Target, a DUF3887 domain-containing protein from Saprospirales: MKALISLGLLFLIASPRAMSQKTPDELIRDFFALYEENKPAEAIDLLYSTNSEEWLEQIQDNINQVKSKFQDLQQIVGTYYGHEKLNDADLGSCFKTIIYLVKYDRQPIRFIFQYYKPQKDWRLYGFSYDDNILDDHEELLKQKLVE

Starting design, an 84-residue minibinder: MLTVESEDRPRGRRTFDVVIEEDGVTHELFPTRFERDGRTVVAAFYFRFDPRTGRFAFRNYRPSVDARTDEEVVELAEEIARAQ

Folding the sequences together gives this model.
Amino acid sequence: MKALISLGLLFLIASPRAMSQKTPDELIRDFFALYEENKPAEAIDLLYSTNSEEWLEQIQDNINQVKSKFQDLQQIVGTYYGHEKLNDADLGSCFKTIIYLVKYDRQPIRFIFQYYKPQKDWRLYGFSYDDNILDDHEELLKQKLVE
Amino acid sequence: MLTVESEDRPRGRRTFDVVIEEDGVTHELFPTRFERDGRTVVAAFYFRFDPRTGRFAFRNYRPSVDARTDEEVVELAEEIARAQ
Repeated sequence: MKALISLGLLFLIASPRAMSQKTPDELIRDFFALYEENKPAEAIDLLYSTNSEEWLEQIQDNINQVKSKFQDLQQIVGTYYGHEKLNDADLGSCFKTIIYLVKYDRQPIRFIFQYYKPQKDWRLYGFSYDDNILDDHEELLKQKLVE
Repeated sequence: MLTVESEDRPRGRRTFDVVIEEDGVTHELFPTRFERDGRTVVAAFYFRFDPRTGRFAFRNYRPSVDARTDEEVVELAEEIARAQ
């Protein structure tokens, strides 16, 4: 007769309520999980879902344009191969900027996520992506060479 | 070169598609003007693409309360594009 070790199993079960009070890192993880499932439009919807329904209704046309452009990104930079968190910075306890390097077949792309917590829940404040990380990295090295 | 298209949307929103092509670089903005808490608000998303280098960017911009007319919305879009 097999007996279960109850203490170890309790730590393996994730709480469903965590989804409504997720941290920025957890929200970004869920974004990339959808992206890895080849669901870029759903990933964008998840990203903006932390905002109120009233706000989303007012900017839905803008969100639809982001989804269209984001779906095309891999045609420009190649197949997605993963991501790496580069750094984050807090402004007090209620604002966080998080930078990721996203790996594509032809080049890396910088993703920047900004989150704001006016009360208990984190809301997406800003989202951007560009290929400027390569220029910034080269400039940092040049500055170190002249010091 | 500047191309502007706009459309009235339900609940008093007006959407814009502003395309600025300069020196082979395309800047595209999607402003939306709407009313919030008795104020005129403009939210915009920005895309830039340079086919010569493959360089690109996406930004979302915070709402502005300064742009009330269609002309003012387009001026805001041009200012955003110049800042890139």

The site had a helical side, running through target W55, D61, N62, V66, K69 and I76, and a strand side, formed by target Y125 to D130. The binder laid its own strands across both, with phenylalanines against the nonpolar patches and arginines near the acidic residues. Every structure and binding effect described here was computed, and none was measured. Mutations always refer to the binder, and each candidate was built on the running best and compared with it.

## Candidate 1

F30L+A57I was predicted to be tolerated, with no clear gain. Binder L30 kept the backbone hydrogen bond to target N62 and the packing on Q65, but no longer reached K69. The larger I57 settled against target D130. The ring at binder position 30 thus looked dispensable, and the starting design remained the running best.

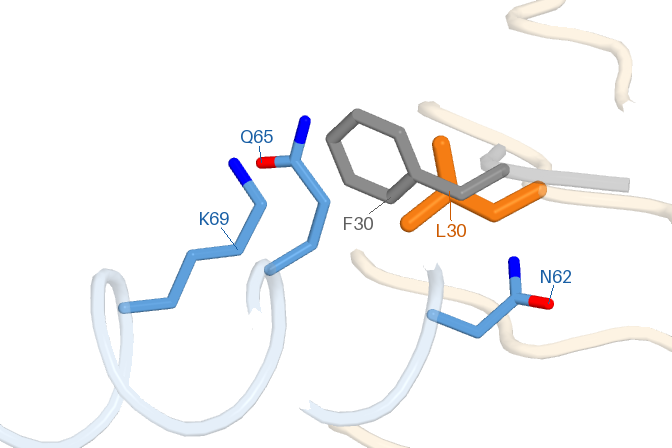
F30L beside target N62, Q65 and K69, with the old side chain in gray, the new one in orange and target residues in blue. Dashes in these pictures mark polar contacts in a single prediction; some don't hold up in repeat predictions, and the text doesn't count them.

## Candidate 2

R13T+R48K was expected to leave affinity about the same and was not kept. Binder R13 had lain against target Q58 and formed a salt bridge with D61, and the short threonine did neither. Binder position 48 lost only a glancing contact. Binder R9 also paired with target D61, which may have made R13 redundant.

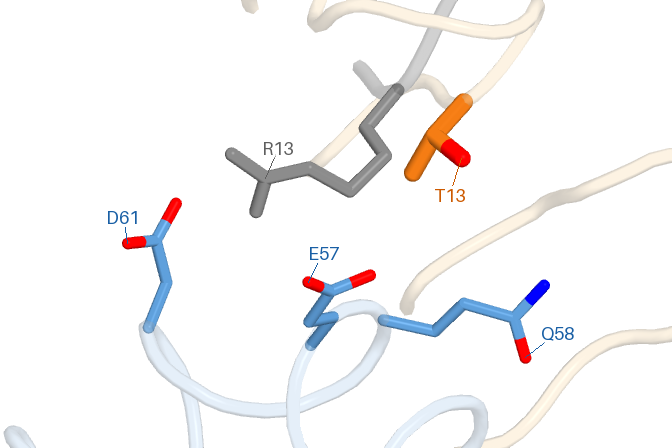
R13T with target E57, Q58 and D61.

## Candidate 3

R55E+R62A performed on a par with the starting design in silico, so it was set aside. Binder position 55 lost its salt bridges to target D131 and D135 and its hydrogen bond to N132, while A62 only grazed target Y125. That even a charge reversal passed suggests these polar contacts added little, perhaps because water competes well for such groups.

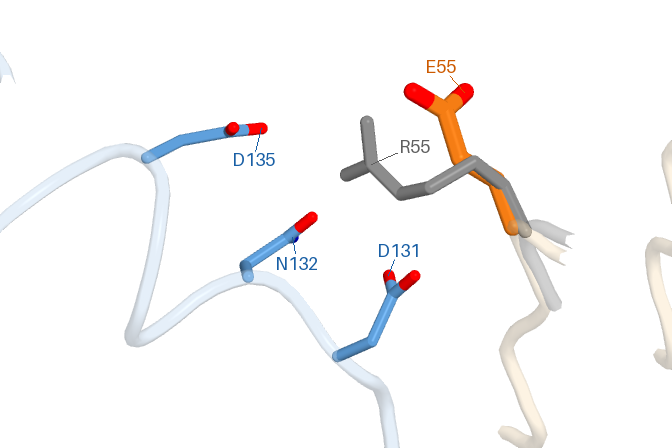
R55E with target D131, N132 and D135.

## Candidate 4

R36E+F58M was predicted to be neutral and was not adopted. Binder M58 lost the ring's contact with target V66, but still lay along F127, S128 and Y129 and kept the backbone pairing with Y129. A flexible nonpolar side chain apparently sufficed there. Binder R36 had only brushed the target, so E36 had little to lose.

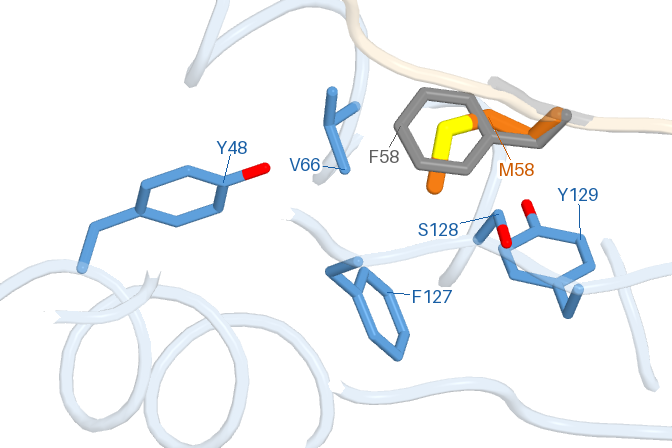
F58M with target Y48, V66, F127, S128 and Y129.

## Candidate 5

E28Q+F45Y was expected neither to help nor to hurt, and the running best stood. Binder Q28 replaced the salt bridge to target K69 with a hydrogen bond. Binder Y45 stayed on target N62 and V66 but lost Y48. Both mutations preserved much of the original shape, which probably explains the mild response.

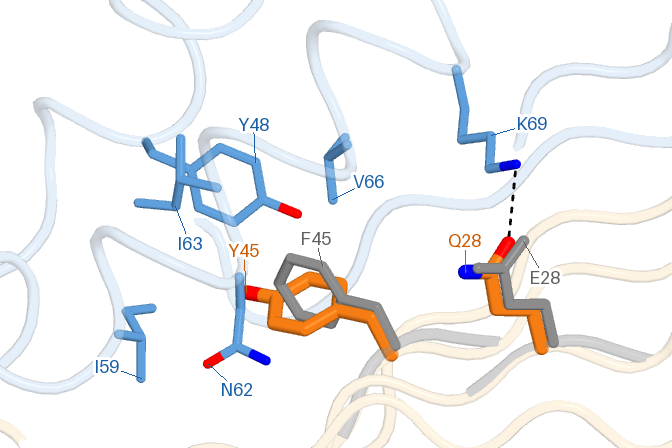
F45Y and E28Q with target Y48, I59, N62, I63, V66 and K69.

## Candidate 6

T40I+N60Q was predicted to improve binding and became the running best. Binder N60 had hydrogen-bonded to target Y48 and to the backbone of F127. One methylene longer, Q60 kept the bond to Y48, packed against it as well, and reached the backbone of target Y125. Binder position 40 made no lasting contact in either form, so the glutamine was the likelier cause, though it was not tested alone.

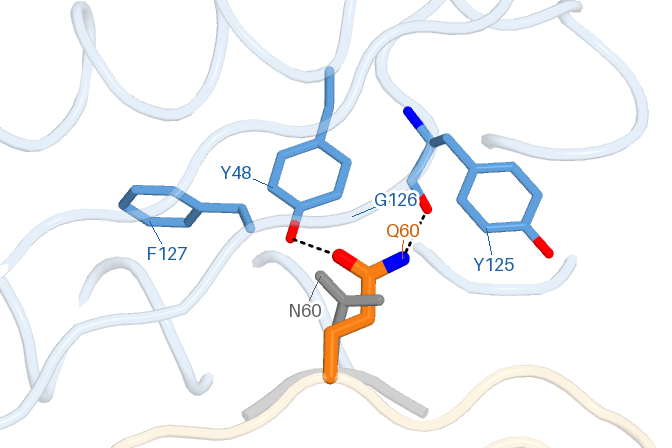
N60Q with target Y48, Y125, G126 and F127.

## Candidate 7

F58W+P63Y was predicted to be tolerated but brought no advantage, and was not kept. Binder W58 retained target V66 and Y129, including the backbone pairing, and exchanged F127 and S128 for Q65 and K69. Binder Y63 lost the proline's contact with target W55. Position 58 seemed able to house nonpolar side chains of quite different shapes.

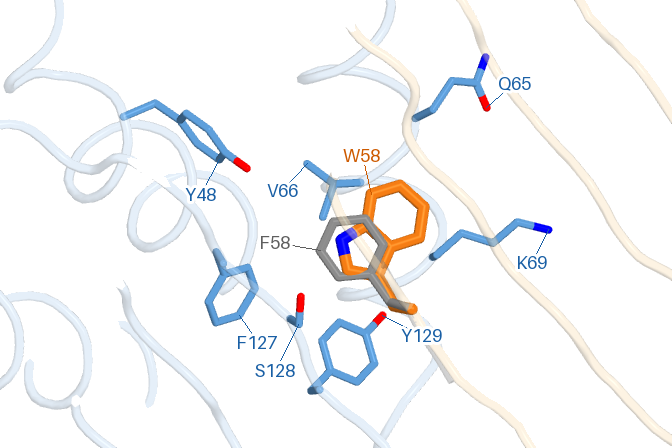
F58W with target Y48, Q65, V66, K69, F127, S128 and Y129.

## Candidate 8

F45R+P63F was predicted to be severely damaging and was dropped. Binder R45 still touched target N62 and V66 but lost Y48, and F63 left target W55. Similar losses had been tolerated with tyrosine at either position, so a likelier explanation was the cost of placing a charge in the largely nonpolar space beside target V66.

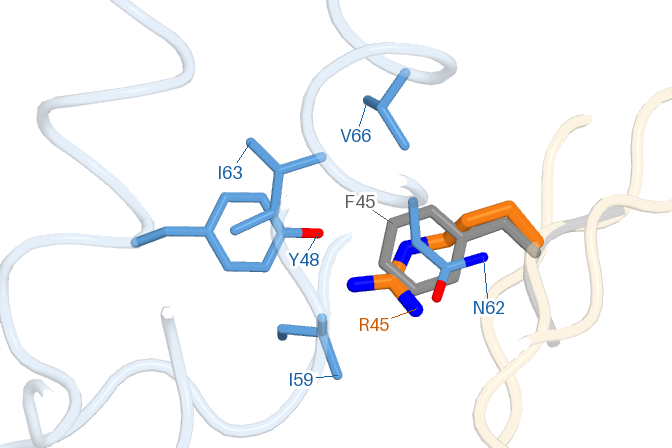
F45R with target Y48, I59, N62, I63 and V66.

## Candidate 9

T15V+F30V outperformed the running best by a wide margin in silico and replaced it. Binder V15 packed on target D61 as the threonine had. Binder V30 gave up target K69 and the backbone hydrogen bond to N62, kept Q65 and gained D61. Elsewhere, binder F34 reached target I59, and new backbone hydrogen bonds linked binder E28 to target Q65 and binder F45 to target N62.

The compact valines may have let the sheet sit closer to the helix. Leucine at position 30 had brought no such gain, but neither valine can be credited alone.

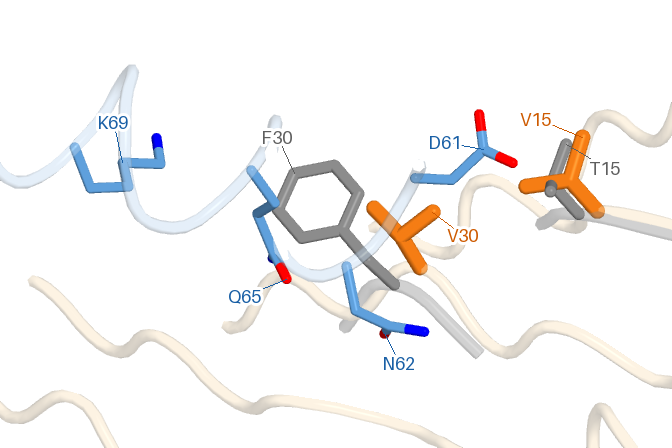
F30V and T15V with target D61, N62, Q65 and K69.

## Candidate 10

A44P+R62P was expected to reduce affinity sharply and was not kept. Binder P62 stayed against target Y125 without the hydrogen bond, and P44, like the alanine, hardly met target N62. Proline lacks a backbone NH and fits poorly within strands, so P44 may have distorted the sheet. Consistent with this, binder V30 lost target D61 and binder F34 lost target I59.

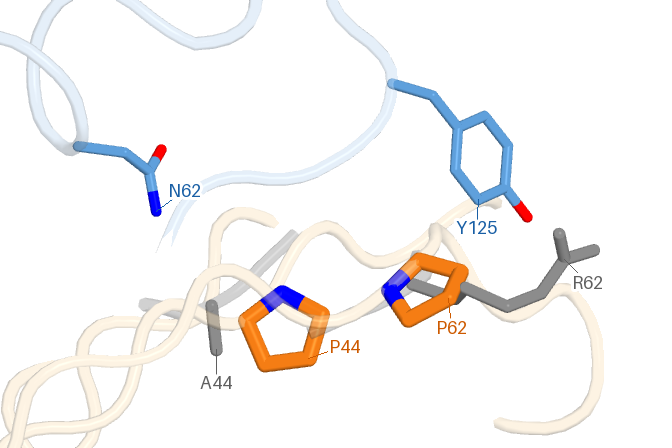
R62P and A44P with target N62 and Y125.

## Candidate 11

With D17H+E78R, predicted binding was essentially unchanged, and the running best stayed. Neither binder position, one in a strand and one in the helix, held a steady contact before or after. Charge changes away from the interface seemed to matter little here.

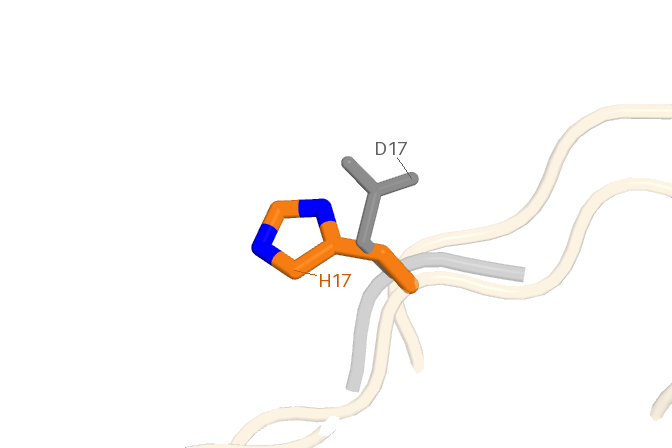
D17H, with no target residue near enough to be drawn.

## Candidate 12

F49L+R62Q was predicted to impair binding greatly and was discarded. Binder F49 had rested on target I76, which the shorter leucine failed to reach. Binder Q62 still packed on target Y125 and now hydrogen-bonded to its backbone. Since alanine had been tolerated at binder position 62, albeit in an earlier design, suspicion fell mainly on the lost ring.

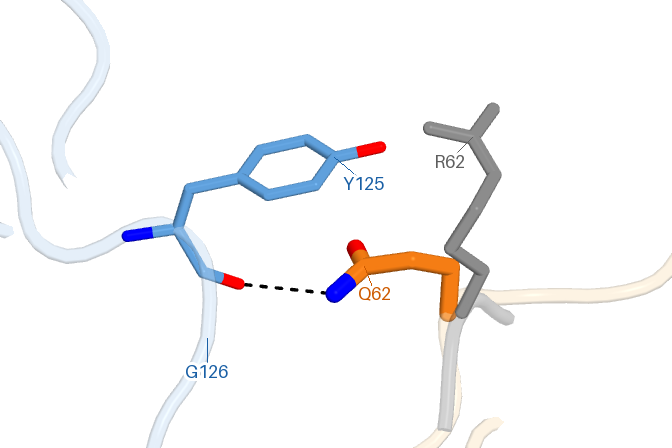
R62Q with target Y125 and G126.

## Candidate 13

F47Y+P63A underperformed badly in silico and was not adopted. Binder F47 had lain against target K69, and P63 against target W55, but the variant could not be placed reliably, leaving no new contacts to interpret. Proline 63 had been replaced before without harm, so the added hydroxyl at position 47 was a plausible, unproven cause.

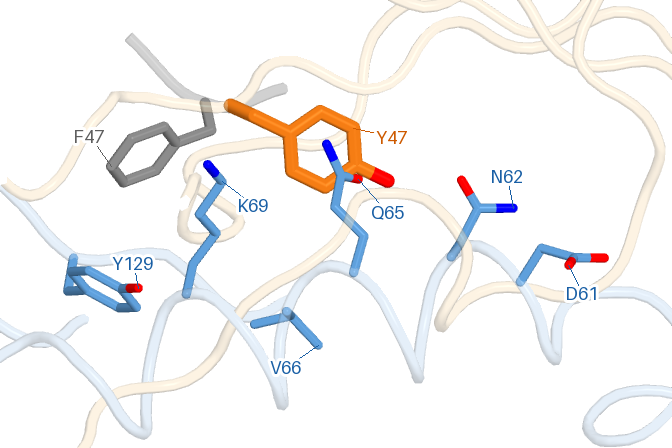
F47Y, overlaid on the earlier design's pose, with target D61, N62, Q65, V66, K69 and Y129.

## Candidate 14

R11L+F45R was expected to hurt considerably and was dropped. It removed binder R11's salt bridge to target E57 and the ring that had covered target Y48, N62 and V66. The variant's position on the target was too uncertain to read. Arginine at position 45 had now accompanied a large decline with different partners, strengthening the case against that charge.

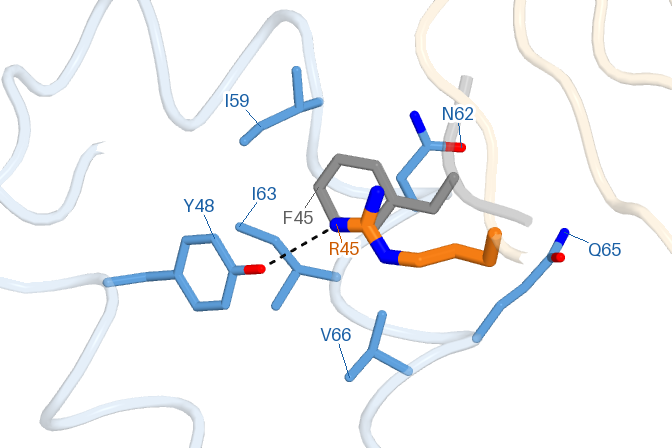
F45R with target Y48, I59, N62, I63, Q65 and V66.

## Candidate 15

E28A+F49Y was predicted to be highly damaging and was not kept. No trustworthy binding arrangement emerged. Alanine could not pair with target K69 as binder E28 or Q28 had, and tyrosine added a polar group to the ring that had met target I76. Either change could have been responsible.

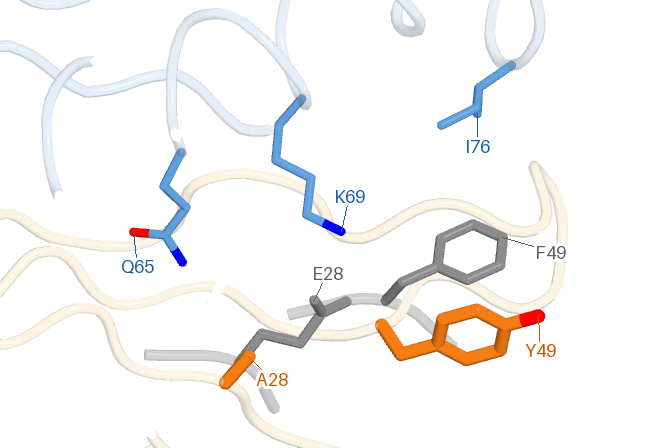
E28A and F49Y, overlaid on the earlier design's pose, with target Q65, K69 and I76.

## Candidate 16

F49E+F56M fell far below the running best in silico and was set aside. Binder E49 left target I76 and only skimmed K69. Binder F56 had fitted among target L73, I76, V77, I109 and Y129, whereas M56 retained only L73 of that group, alongside backbone hydrogen bonds to D131. Together the mutations stripped away much of the nonpolar packing at this end, the probable source of the decline.

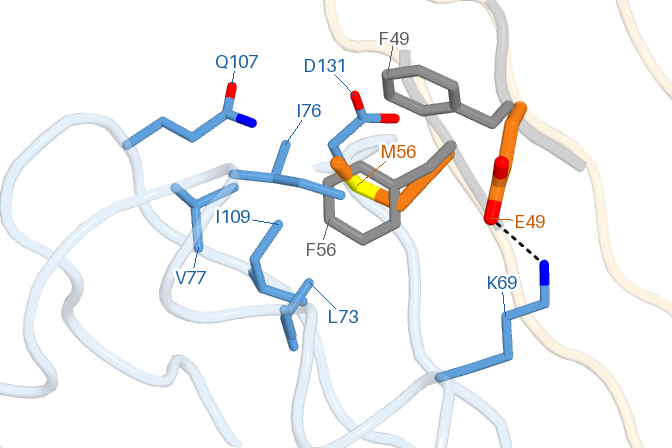
F56M and F49E with target K69, L73, I76, V77, Q107, I109 and D131.

## Candidate 17

R13Y+F56N was expected to reduce affinity substantially and was discarded. Binder Y13 lost the salt bridge to target D61 but packed on and hydrogen-bonded to Q58. The small, polar N56 abandoned the hydrophobic pocket, making only a backbone hydrogen bond to target D131. Because R13 had seemed expendable earlier, the vacated pocket was the better explanation.

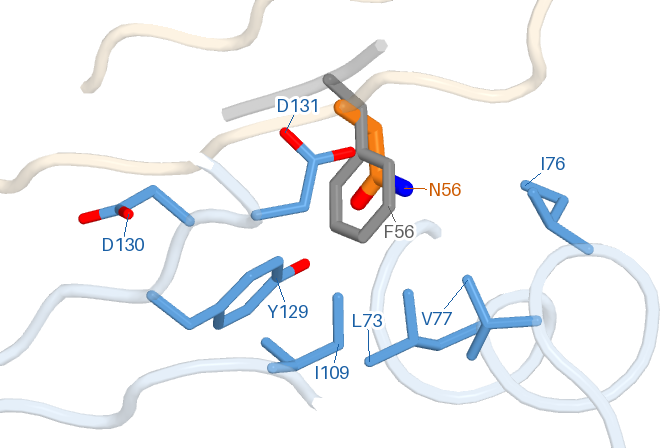
F56N with target L73, I76, V77, I109, Y129, D130 and D131.

## Candidate 18

R55Y+A57L was predicted to impair binding, though less drastically, and was not adopted. Binder Y55 kept its packing on target D131 without the arginine's polar bonds, and L57 leaned on target D130. Similar changes had been tolerated with E55 and I57, so these contacts did not explain the result. Binder F56 also lost target I76, hinting that its bulky new neighbors had shifted it.

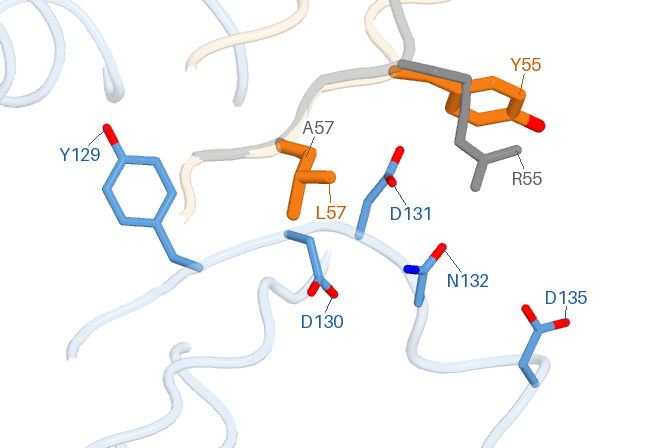
R55Y and A57L with target Y129, D130, D131, N132 and D135.

## Candidate 19

E28R+F34I was predicted to be very damaging and was dropped. Binder R28 put a positive charge near target K69, where glutamate had formed a salt bridge. Binder I34 kept target Q58 but lost W55 and I59. Both repulsion and reduced packing could have contributed, and their shares could not be separated.

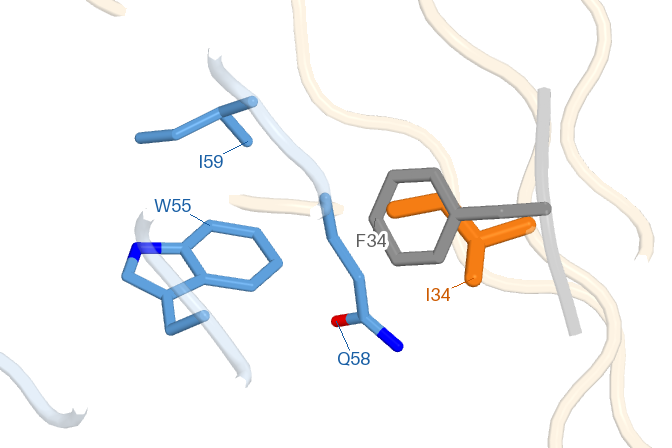
F34I with target W55, Q58 and I59.

## The resulting design

The best design overall was candidate 9, carrying T15V+F30V+T40I+N60Q. It far outperformed the starting design in silico, and its interface was modelled with confidence.

Final sequence: MLTVESEDRPRGRRVFDVVIEEDGVTHELVPTRFERDGRIVVAAFYFRFDPRTGRFAFRQYRPSVDARTDEEVVELAEEIARAQ

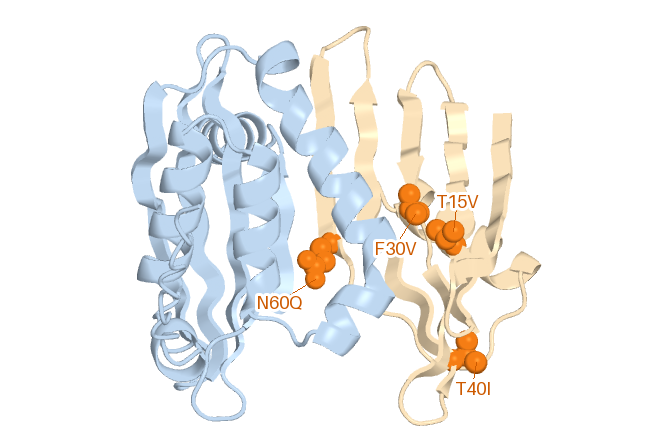
The whole final complex, with the target in pale blue, the binder in pale orange and the side chains that differ from the start as orange spheres.

## What this target wants from a binder

The predictions favored a nonpolar, largely aromatic core, although paired mutations made each assignment an inference. The best-supported positions were binder F56, in the pocket lined by target L73, I76, V77, I109 and Y129, and binder F49, on target I76. Binder position 45 suited an uncharged ring beside target N62 and V66, while F34 and F47 looked worth preserving on thinner evidence. Binder position 58 accepted phenylalanine, methionine or tryptophan, each keeping the backbone pairing with target Y129.

Around that core, the predictions favored valines at binder positions 15 and 30 against the target helix, glutamine at 60 between target Y48 and the strand backbone, and glutamate or glutamine at 28 to meet target K69. Binder arginines 13, 55 and 62 appeared more replaceable. The changes to avoid were smaller or more polar side chains at binder positions 49 and 56, positive charge at 45 or 28, and probably proline within the strand at 44.